Mutating a minibinder against mitochondrial fission process protein 1

A tyrosine lies a few residues past a proline on a helix of mitochondrial fission process protein 1 from Neoptera, presenting both an aromatic ring and a polar hydroxyl. It marks one end of the target site, a largely helical, hydrophobic surface with an aspartate and a lysine at the other end.

Target sequence: MSEGGEDVDIFRNTPVRYLGYANEVGEAFRSVIDKKLVWASYGIASLYVLADTMCKAATVWKSEDQNNRNKAAIKVGADVLLWQSFASVIIPGFTINRICAGTKYMLKRSRLSKLSSPITVAVGLASIPLIIHPIDRSVDHAMDLAIRPLIKDL

Starting minibinder, 93 residues: PIELTFLALQAAIFLVAALRQRRFRAEDGEDREELSEALEAAERLVEDLKEAAEEQMREQGMSPEHIEMAKLMIDVEIAVVDSFFEEEEEEEQ

The two are predicted to dock like this:
Amino acid sequence: MSEGGEDVDIFRNTPVRYLGYANEVGEAFRSVIDKKLVWASYGIASLYVLADTMCKAATVWKSEDQNNRNKAAIKVGADVLLWQSFASVIIPGFTINRICAGTKYMLKRSRLSKLSSPITVAVGLASIPLIIHPIDRSVDHAMDLAIRPLIKDL
Amino acid sequence: PIELTFLALQAAIFLVAALRQRRFRAEDGEDREELSEALEAAERLVEDLKEAAEEQMREQGMSPEHIEMAKLMIDVEIAVVDSFFEEEEEEEQ
Repeated sequence: MSEGGEDVDIFRNTPVRYLGYANEVGEAFRSVIDKKLVWASYGIASLYVLADTMCKAATVWKSEDQNNRNKAAIKVGADVLLWQSFASVIIPGFTINRICAGTKYMLKRSRLSKLSSPITVAVGLASIPLIIHPIDRSVDHAMDLAIRPLIKDL
Repeated sequence: PIELTFLALQAAIFLVAALRQRRFRAEDGEDREELSEALEAAERLVEDLKEAAEEQMREQGMSPEHIEMAKLMIDVEIAVVDSFFEEEEEEEQ
């Protein structure tokens, strides 16, 4: 029954999911790198989300009988795509962006204005491990209420 | 823990980008030399963290195929970062 545990998705069961957080790191570095590179970091994160979605959908497709495999794969793919898009990319990227903007604003008005950029980067990076779990739980709850009933009707 | 290794790797990759950006914009040769030394250290750190991540993935029992896929995705990210500085250099010519 749980014999497939050894073939666990590399994006779920390992910290490889932090490769999908490239845009949070890019946002933390926004004050010291080209803005185009920050936008590219969102592209990198989106590629990881797509890979995770495809991997999980394929796993479900292979594990279901032929009568249900296509619908099951679509349901899992939609769930994973939406969850990862909000929980790994959109909401964390916005959160780090706002944290860094606020940090830089406050430092520019203080004696530490010479150090505003490196301190802002450090604050952004330190914030990432602190926000992961609250965001994950919040997105799960929102999806359980609004989206997953709709996916179930597919 | 391996989570911190991947976050440190991501931070090191963008640190390399930040140092290359700053070196590219530097006006004086003294600042450029200091930034080049920092850049070499940051690039060594990226490679060390890639090796640490690979070792930790093996310790968790990941299959060789999954480990190689993860390494490829890391190299793609580094290549995307590198492409930004090749493009800027070409535009200035």

The structures here are computed, so every effect on binding is a prediction and not a measurement.

The binder meets the target with its first and third helices. Each mutant is built on the baseline, the best design so far, and compared with it. Mutations always refer to the binder, and they carry forward only when a mutant becomes the new baseline.

The first mutant is I2W+H66F+M69I. In the binder, Ile2 rests on target Pro15, His66 rests on target Ile10, and Met69 has no lasting partner. The combination is predicted to be neutral. The tryptophan spreads over target Asn13, Thr14, Pro15 and Tyr18, while neither of the other new side chains holds a contact. A gain in one place may offset a loss in another.

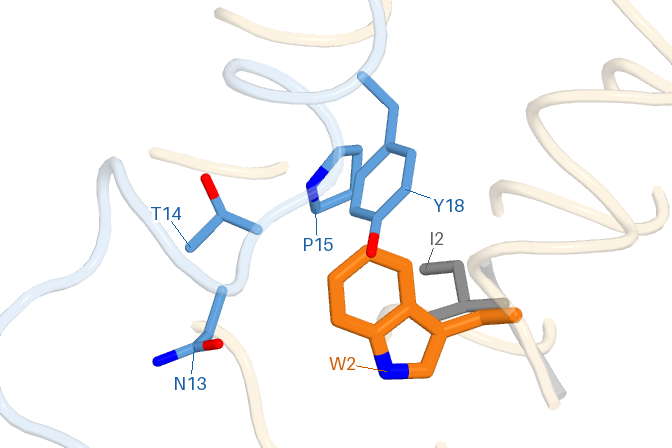
I2W beside target Asn13, Thr14, Pro15 and Tyr18, with the old side chain gray, the new one orange and target residues blue. These views use one predicted model apiece and draw its polar contacts as dashes; the text counts only contacts that most of the models share.

F6Y+A18G changes a phenylalanine lying against target Pro15, Val16, Tyr18 and Leu19, and an alanine against target Val32. It is predicted to be deleterious. The new tyrosine loses target Val16, the glycine only grazes the target, and binder Gln10 loses its hydrogen bond to the backbone of target Tyr18. The hydroxyl may suit this nonpolar patch poorly, or glycine may loosen the helix.

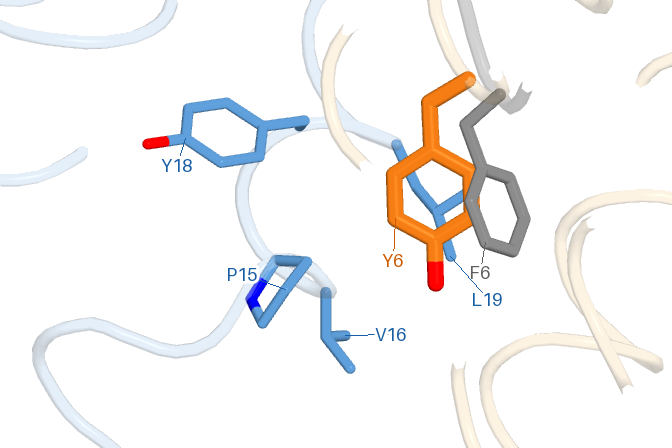
F6Y with target Pro15, Val16, Tyr18 and Leu19.

A18I+Q21I replaces that same alanine along with binder Gln21, which hydrogen-bonds to the backbone of target Asp34. The pair is predicted to be strongly deleterious. The mutant cannot be placed reliably on the target, so there are no new contacts to interpret. An isoleucine side chain cannot form the glutamine's hydrogen bond, and extra bulk may crowd the target loop, but either explanation is conjecture.

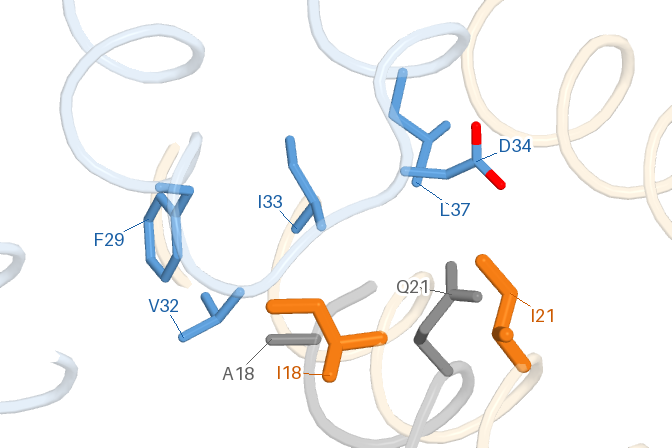
A18I+Q21I near target Val32, Ile33 and Asp34.

In E3V+V81L, the outgoing glutamate touches target Pro15 and Tyr18, while the outgoing valine just brushes target Leu37. The predicted effect is neutral. Binder Val3 keeps only target Tyr18, and binder Leu81 reaches target Ile44. Binder Glu77 gains a hydrogen bond to target Tyr48 as binder Gln10 loses its bond to target Tyr18, which suggests a roughly even trade.

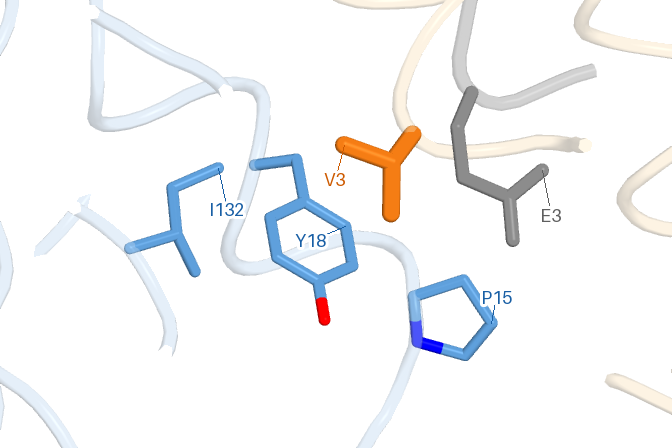
E3V with target Pro15, Tyr18 and Ile132.

Q10H+M69F alters the unengaged binder Met69 and a glutamine that hydrogen-bonds to the backbone of target Tyr18 and Leu19 while touching Ala22 and Val25. This mutant is predicted to be beneficial and becomes the baseline. The histidine retains the bond to target Tyr18 and lies against Leu19, Tyr21, Ala22 and Val25, and the phenylalanine reaches target Tyr48 and Ala51. Both rings plausibly improve packing, though their shares cannot be separated.

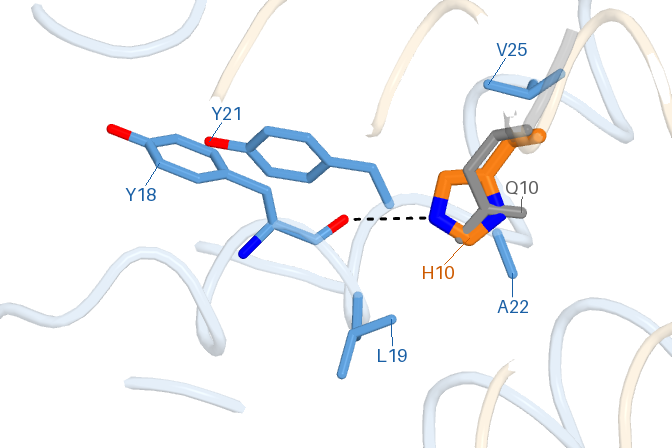
Q10H among target Tyr18, Leu19, Tyr21, Ala22 and Val25.

F6L+F85V removes two aromatic rings, the first now touching target Pro15, Tyr18 and Leu19, the second without a stable contact. The change is predicted to be beneficial, and both mutations join the baseline. Binder Leu6 fits against target Val16, Tyr18 and Leu19, binder Val85 meets target Leu37, and binder Glu91 gains a salt bridge to target Lys36. Smaller nonpolar side chains may let the helices settle more comfortably.

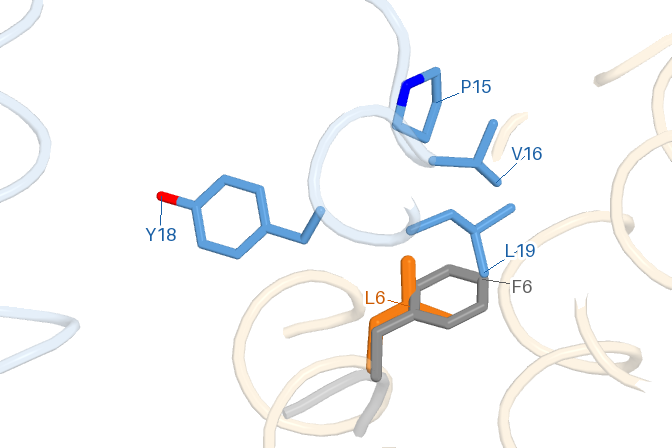
F6L with target Pro15, Val16, Tyr18 and Leu19.

L7Y+L15W enlarges binder Leu7, which touches target Tyr18 and Ile128, and binder Leu15, which touches target Phe29. The prediction is strongly deleterious. Yet the tyrosine contacts target Val25, Leu125, Ile128 and Pro129 and hydrogen-bonds to the Leu125 backbone, while the tryptophan stays on target Phe29. These contacts do not explain the loss, a reminder that touching more of the target need not mean fitting it better.

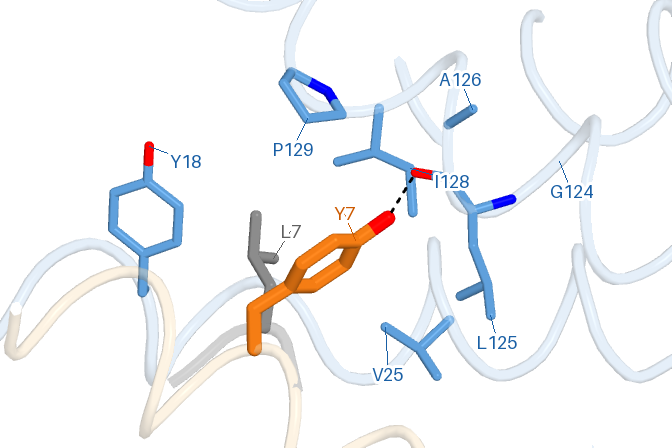
L7Y near target Tyr18, Val25, Leu125, Ile128 and Pro129.

L7V+F14D+E91D shortens binder Leu7 and the glutamate paired with target Lys36, and replaces a phenylalanine nestled among target Val25, Gly26, Phe29, Ile33 and Ser41. Together these are predicted to be deleterious. Binder Val7 keeps only target Ile128, binder Asp14 keeps only target Phe29, and the salt bridge disappears. Putting a charge in a hydrophobic pocket is a likely cost, although all three positions lose contact.

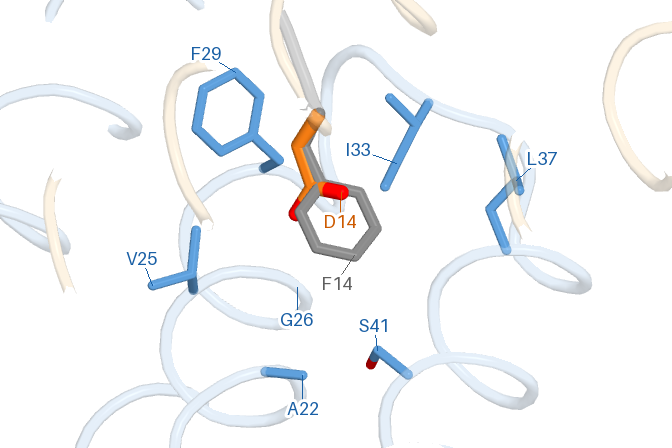
F14D among target Val25, Gly26, Phe29, Ile33 and Ser41.

With L15I+E77W+V80L, the outgoing leucine sits on target Phe29, and the glutamate and valine both sit on target Ile44. This mutant is predicted to be strongly deleterious. Those contacts persist, and the tryptophan extends to target Ala22, Ala40 and Ser41, but binder Ala11, Phe14 and Ala18 lose target Leu125, Ser41 and Val32, respectively. Added bulk on the third helix may push the first out of position.

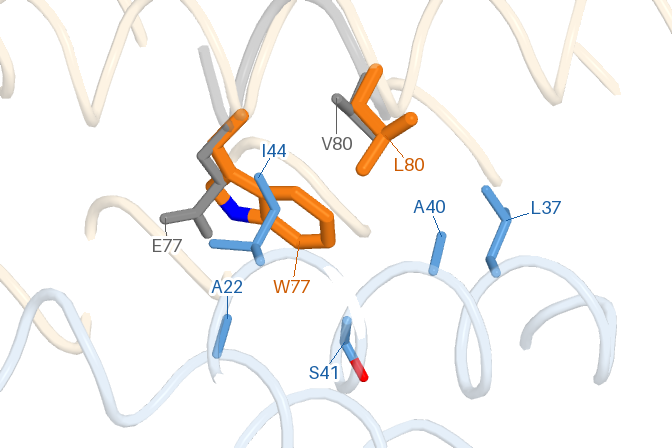
E77W+V80L with target Ala22, Ala40, Ser41 and Ile44.

F14N+M57Y+E88K changes the binder's pocket phenylalanine, a methionine on target Val16, and a glutamate close to the like charge of target Asp34. The result is predicted to be deleterious. The lysine forms a salt bridge with target Asp34 and the tyrosine retains target Val16, but the asparagine touches only target Phe29. Vacating the pocket probably outweighs the better charge pairing.

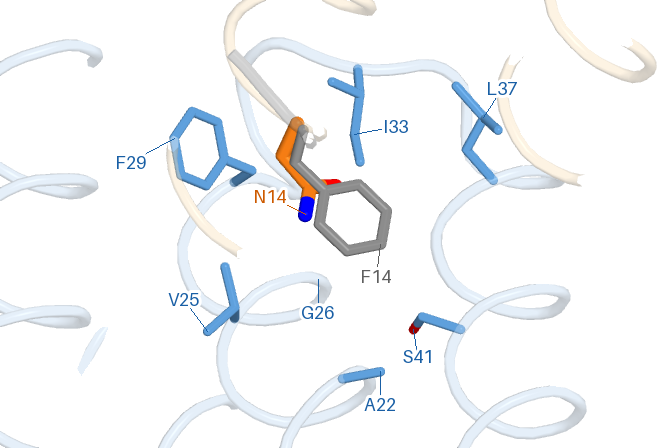
F14N among target Val25, Gly26, Phe29, Ile33 and Ser41.

Q60R+F84A swaps a glutamine on target Pro15 and a phenylalanine spanning target Lys36, Leu37 and Ala40. It is predicted to be neutral. The arginine keeps target Pro15, the alanine keeps only target Leu37, and binder Glu88 gains a salt bridge to target Lys36. This ring seems more dispensable than binder Phe14, though the new salt bridge may mask a cost.

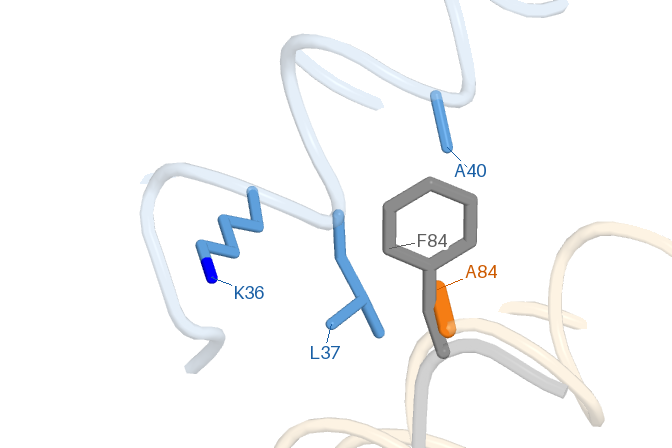
F84A with target Lys36, Leu37 and Ala40.

L7I+E77I puts isoleucine in place of the leucine on target Tyr18 and Ile128 and the glutamate on target Ile44. A deleterious effect is predicted. Both positions keep their partners, and binder Ile7 adds target Pro129, but binder His10 loses its backbone hydrogen bond and binder Phe14 loses target Gly26. Isoleucine branches close to the backbone, which may shift the helices enough to disturb neighboring contacts.

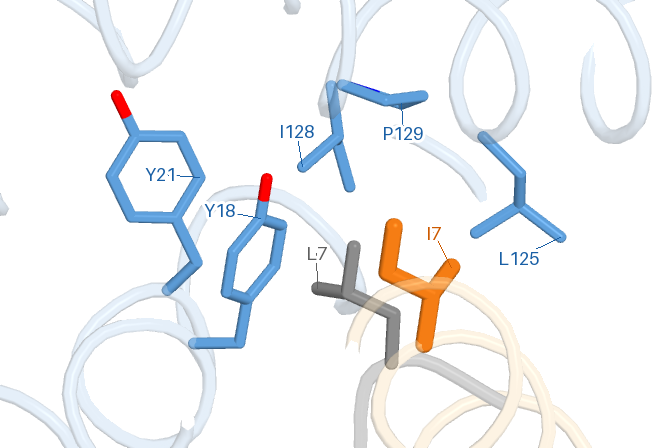
L7I near target Tyr18, Ile128 and Pro129.

In L6E+V81L, the original leucine lies against target Val16, Tyr18 and Leu19, and the valine skims target Leu37 and Ile44. The mutant is predicted to be strongly deleterious. The glutamate touches target Pro15 and Tyr18 but gives up Val16 and Leu19, while binder Leu81 makes only glancing contact. Because V81L appeared earlier in a neutral mutant, the charge on a nonpolar patch is the likelier cause.

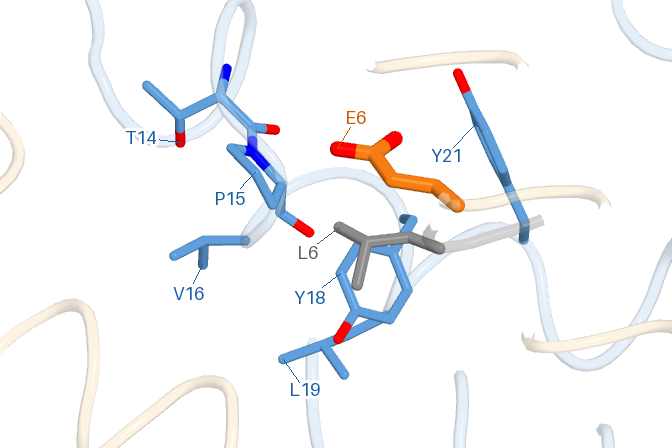
L6E with target Pro15, Val16, Tyr18 and Leu19.

F14H+V80G exchanges the binder ring in the pocket around target Phe29 and removes the valine side chain on target Ile44. The predicted effect is strongly deleterious. The histidine keeps target Val25, Gly26 and Phe29 but misses Ile33 and Ser41, the glycine holds no contact, and binder Glu91 loses its salt bridge. A smaller, more polar ring and a more flexible helix could both contribute.

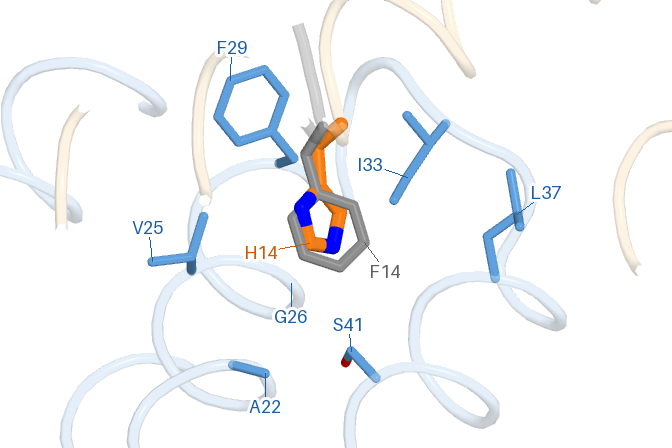
F14H among target Val25, Gly26, Phe29, Ile33 and Ser41.

P1G+I2A+E88V changes a terminal proline with no regular partner, the isoleucine on target Pro15, and the glutamate beside target Asp34. It is predicted to be beneficial, and all three mutations enter the baseline. The glycine stays free, the alanine retains target Pro15, and the valine lies against target Asp34 and Lys36. Binder Glu3 and Leu6 now also reach target Pro15, although a few other contacts lapse. Relief of charge repulsion and a trimmer helix tip are both plausible reasons.

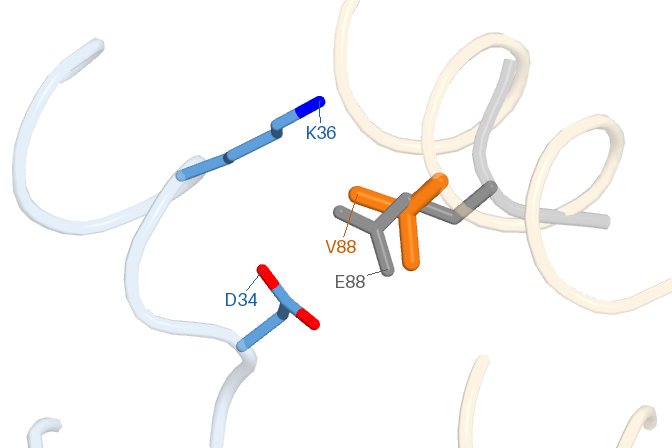
E88V beside target Asp34 and Lys36.

H66D+V76T+V88L replaces the histidine on target Ile10, a valine that scarcely reaches target Leu47, and the new valine on target Asp34 and Lys36. These mutations are predicted to be neutral as a group. Each position keeps its partners and the leucine adds target Leu37, while binder Gln21 and Glu91 lose some packing. These peripheral positions appear fairly tolerant.

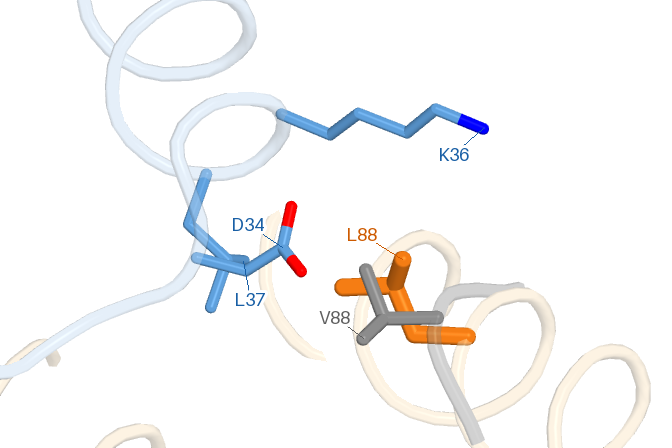
V88L with target Asp34, Lys36 and Leu37.

L15V+Q21H+E91W alters the leucine on target Phe29, the glutamate paired with target Lys36, and the glutamine that bonds to the backbone of target Asp34 and touches Ile33 and Leu37. The set is predicted to be deleterious. The valine keeps target Phe29, but the histidine and tryptophan hardly reach their partners. Losing the hydrogen bond and the salt bridge probably accounts for the decline.

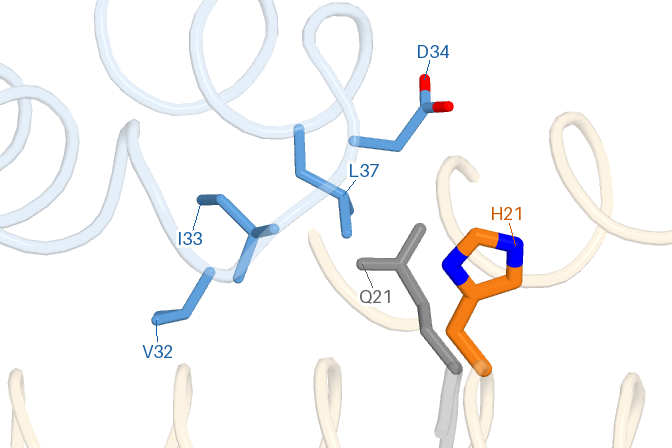
Q21H near target Val32, Ile33, Asp34 and Leu37.

L6Y+H10V replaces the leucine now resting on target Pro15 and the histidine that bonds to the backbone of target Tyr18 and touches Leu19, Ala22 and Val25. The pair is predicted to be deleterious. The tyrosine contacts target Pro15 and Tyr18, while the valine keeps only target Ala22 and Val25. The missing hydrogen bond is a likely cost, though tyrosine at binder position 6 also featured in an earlier unfavorable mutant.

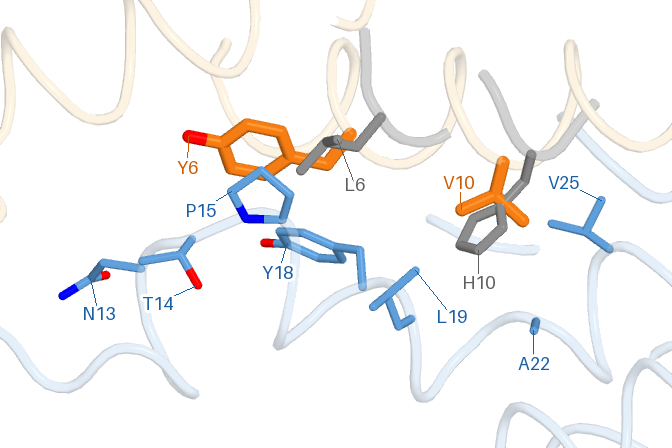
L6Y+H10V with target Pro15, Tyr18, Leu19, Ala22 and Val25.

The best design overall carries P1G+I2A+F6L+Q10H+M69F+F85V+E88V. Relative to the start, this set is predicted to be strongly beneficial, and the interface is modeled with confidence.

Final sequence: GAELTLLALHAAIFLVAALRQRRFRAEDGEDREELSEALEAAERLVEDLKEAAEEQMREQGMSPEHIEFAKLMIDVEIAVVDSFVEEVEEEEQ

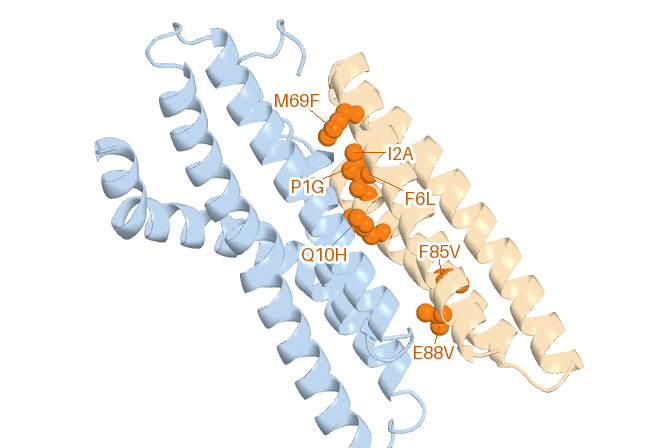
The final complex, with the target pale blue, the binder pale orange and side chains that differ from the start shown as orange spheres.

Since every mutant combines mutations, preferences at single positions remain inferences. On the binder's first helix, the predictions favor phenylalanine at position 14, filling the pocket formed by target Val25, Phe29 and Ile33. They favor side chains that hydrogen-bond to the target backbone on either side of it: histidine at position 10 for target Tyr18, and glutamine at position 21 for target Asp34. Leucine suits binder positions 6, 7 and 15, covering the nonpolar surface around target Pro15, Ile128 and Phe29.

On the binder's third helix, the predictions favor phenylalanine at position 69, Glu77 and Val80 retained over target Ile44, modest nonpolar side chains at 85 and 88, and a glutamate at 91 long enough to reach target Lys36. They disfavor polar or charged replacements at binder positions 6 and 14, the loss of either backbone hydrogen bond, glycine within the contacting helices, and large aromatic rings at positions 7, 15 and 77.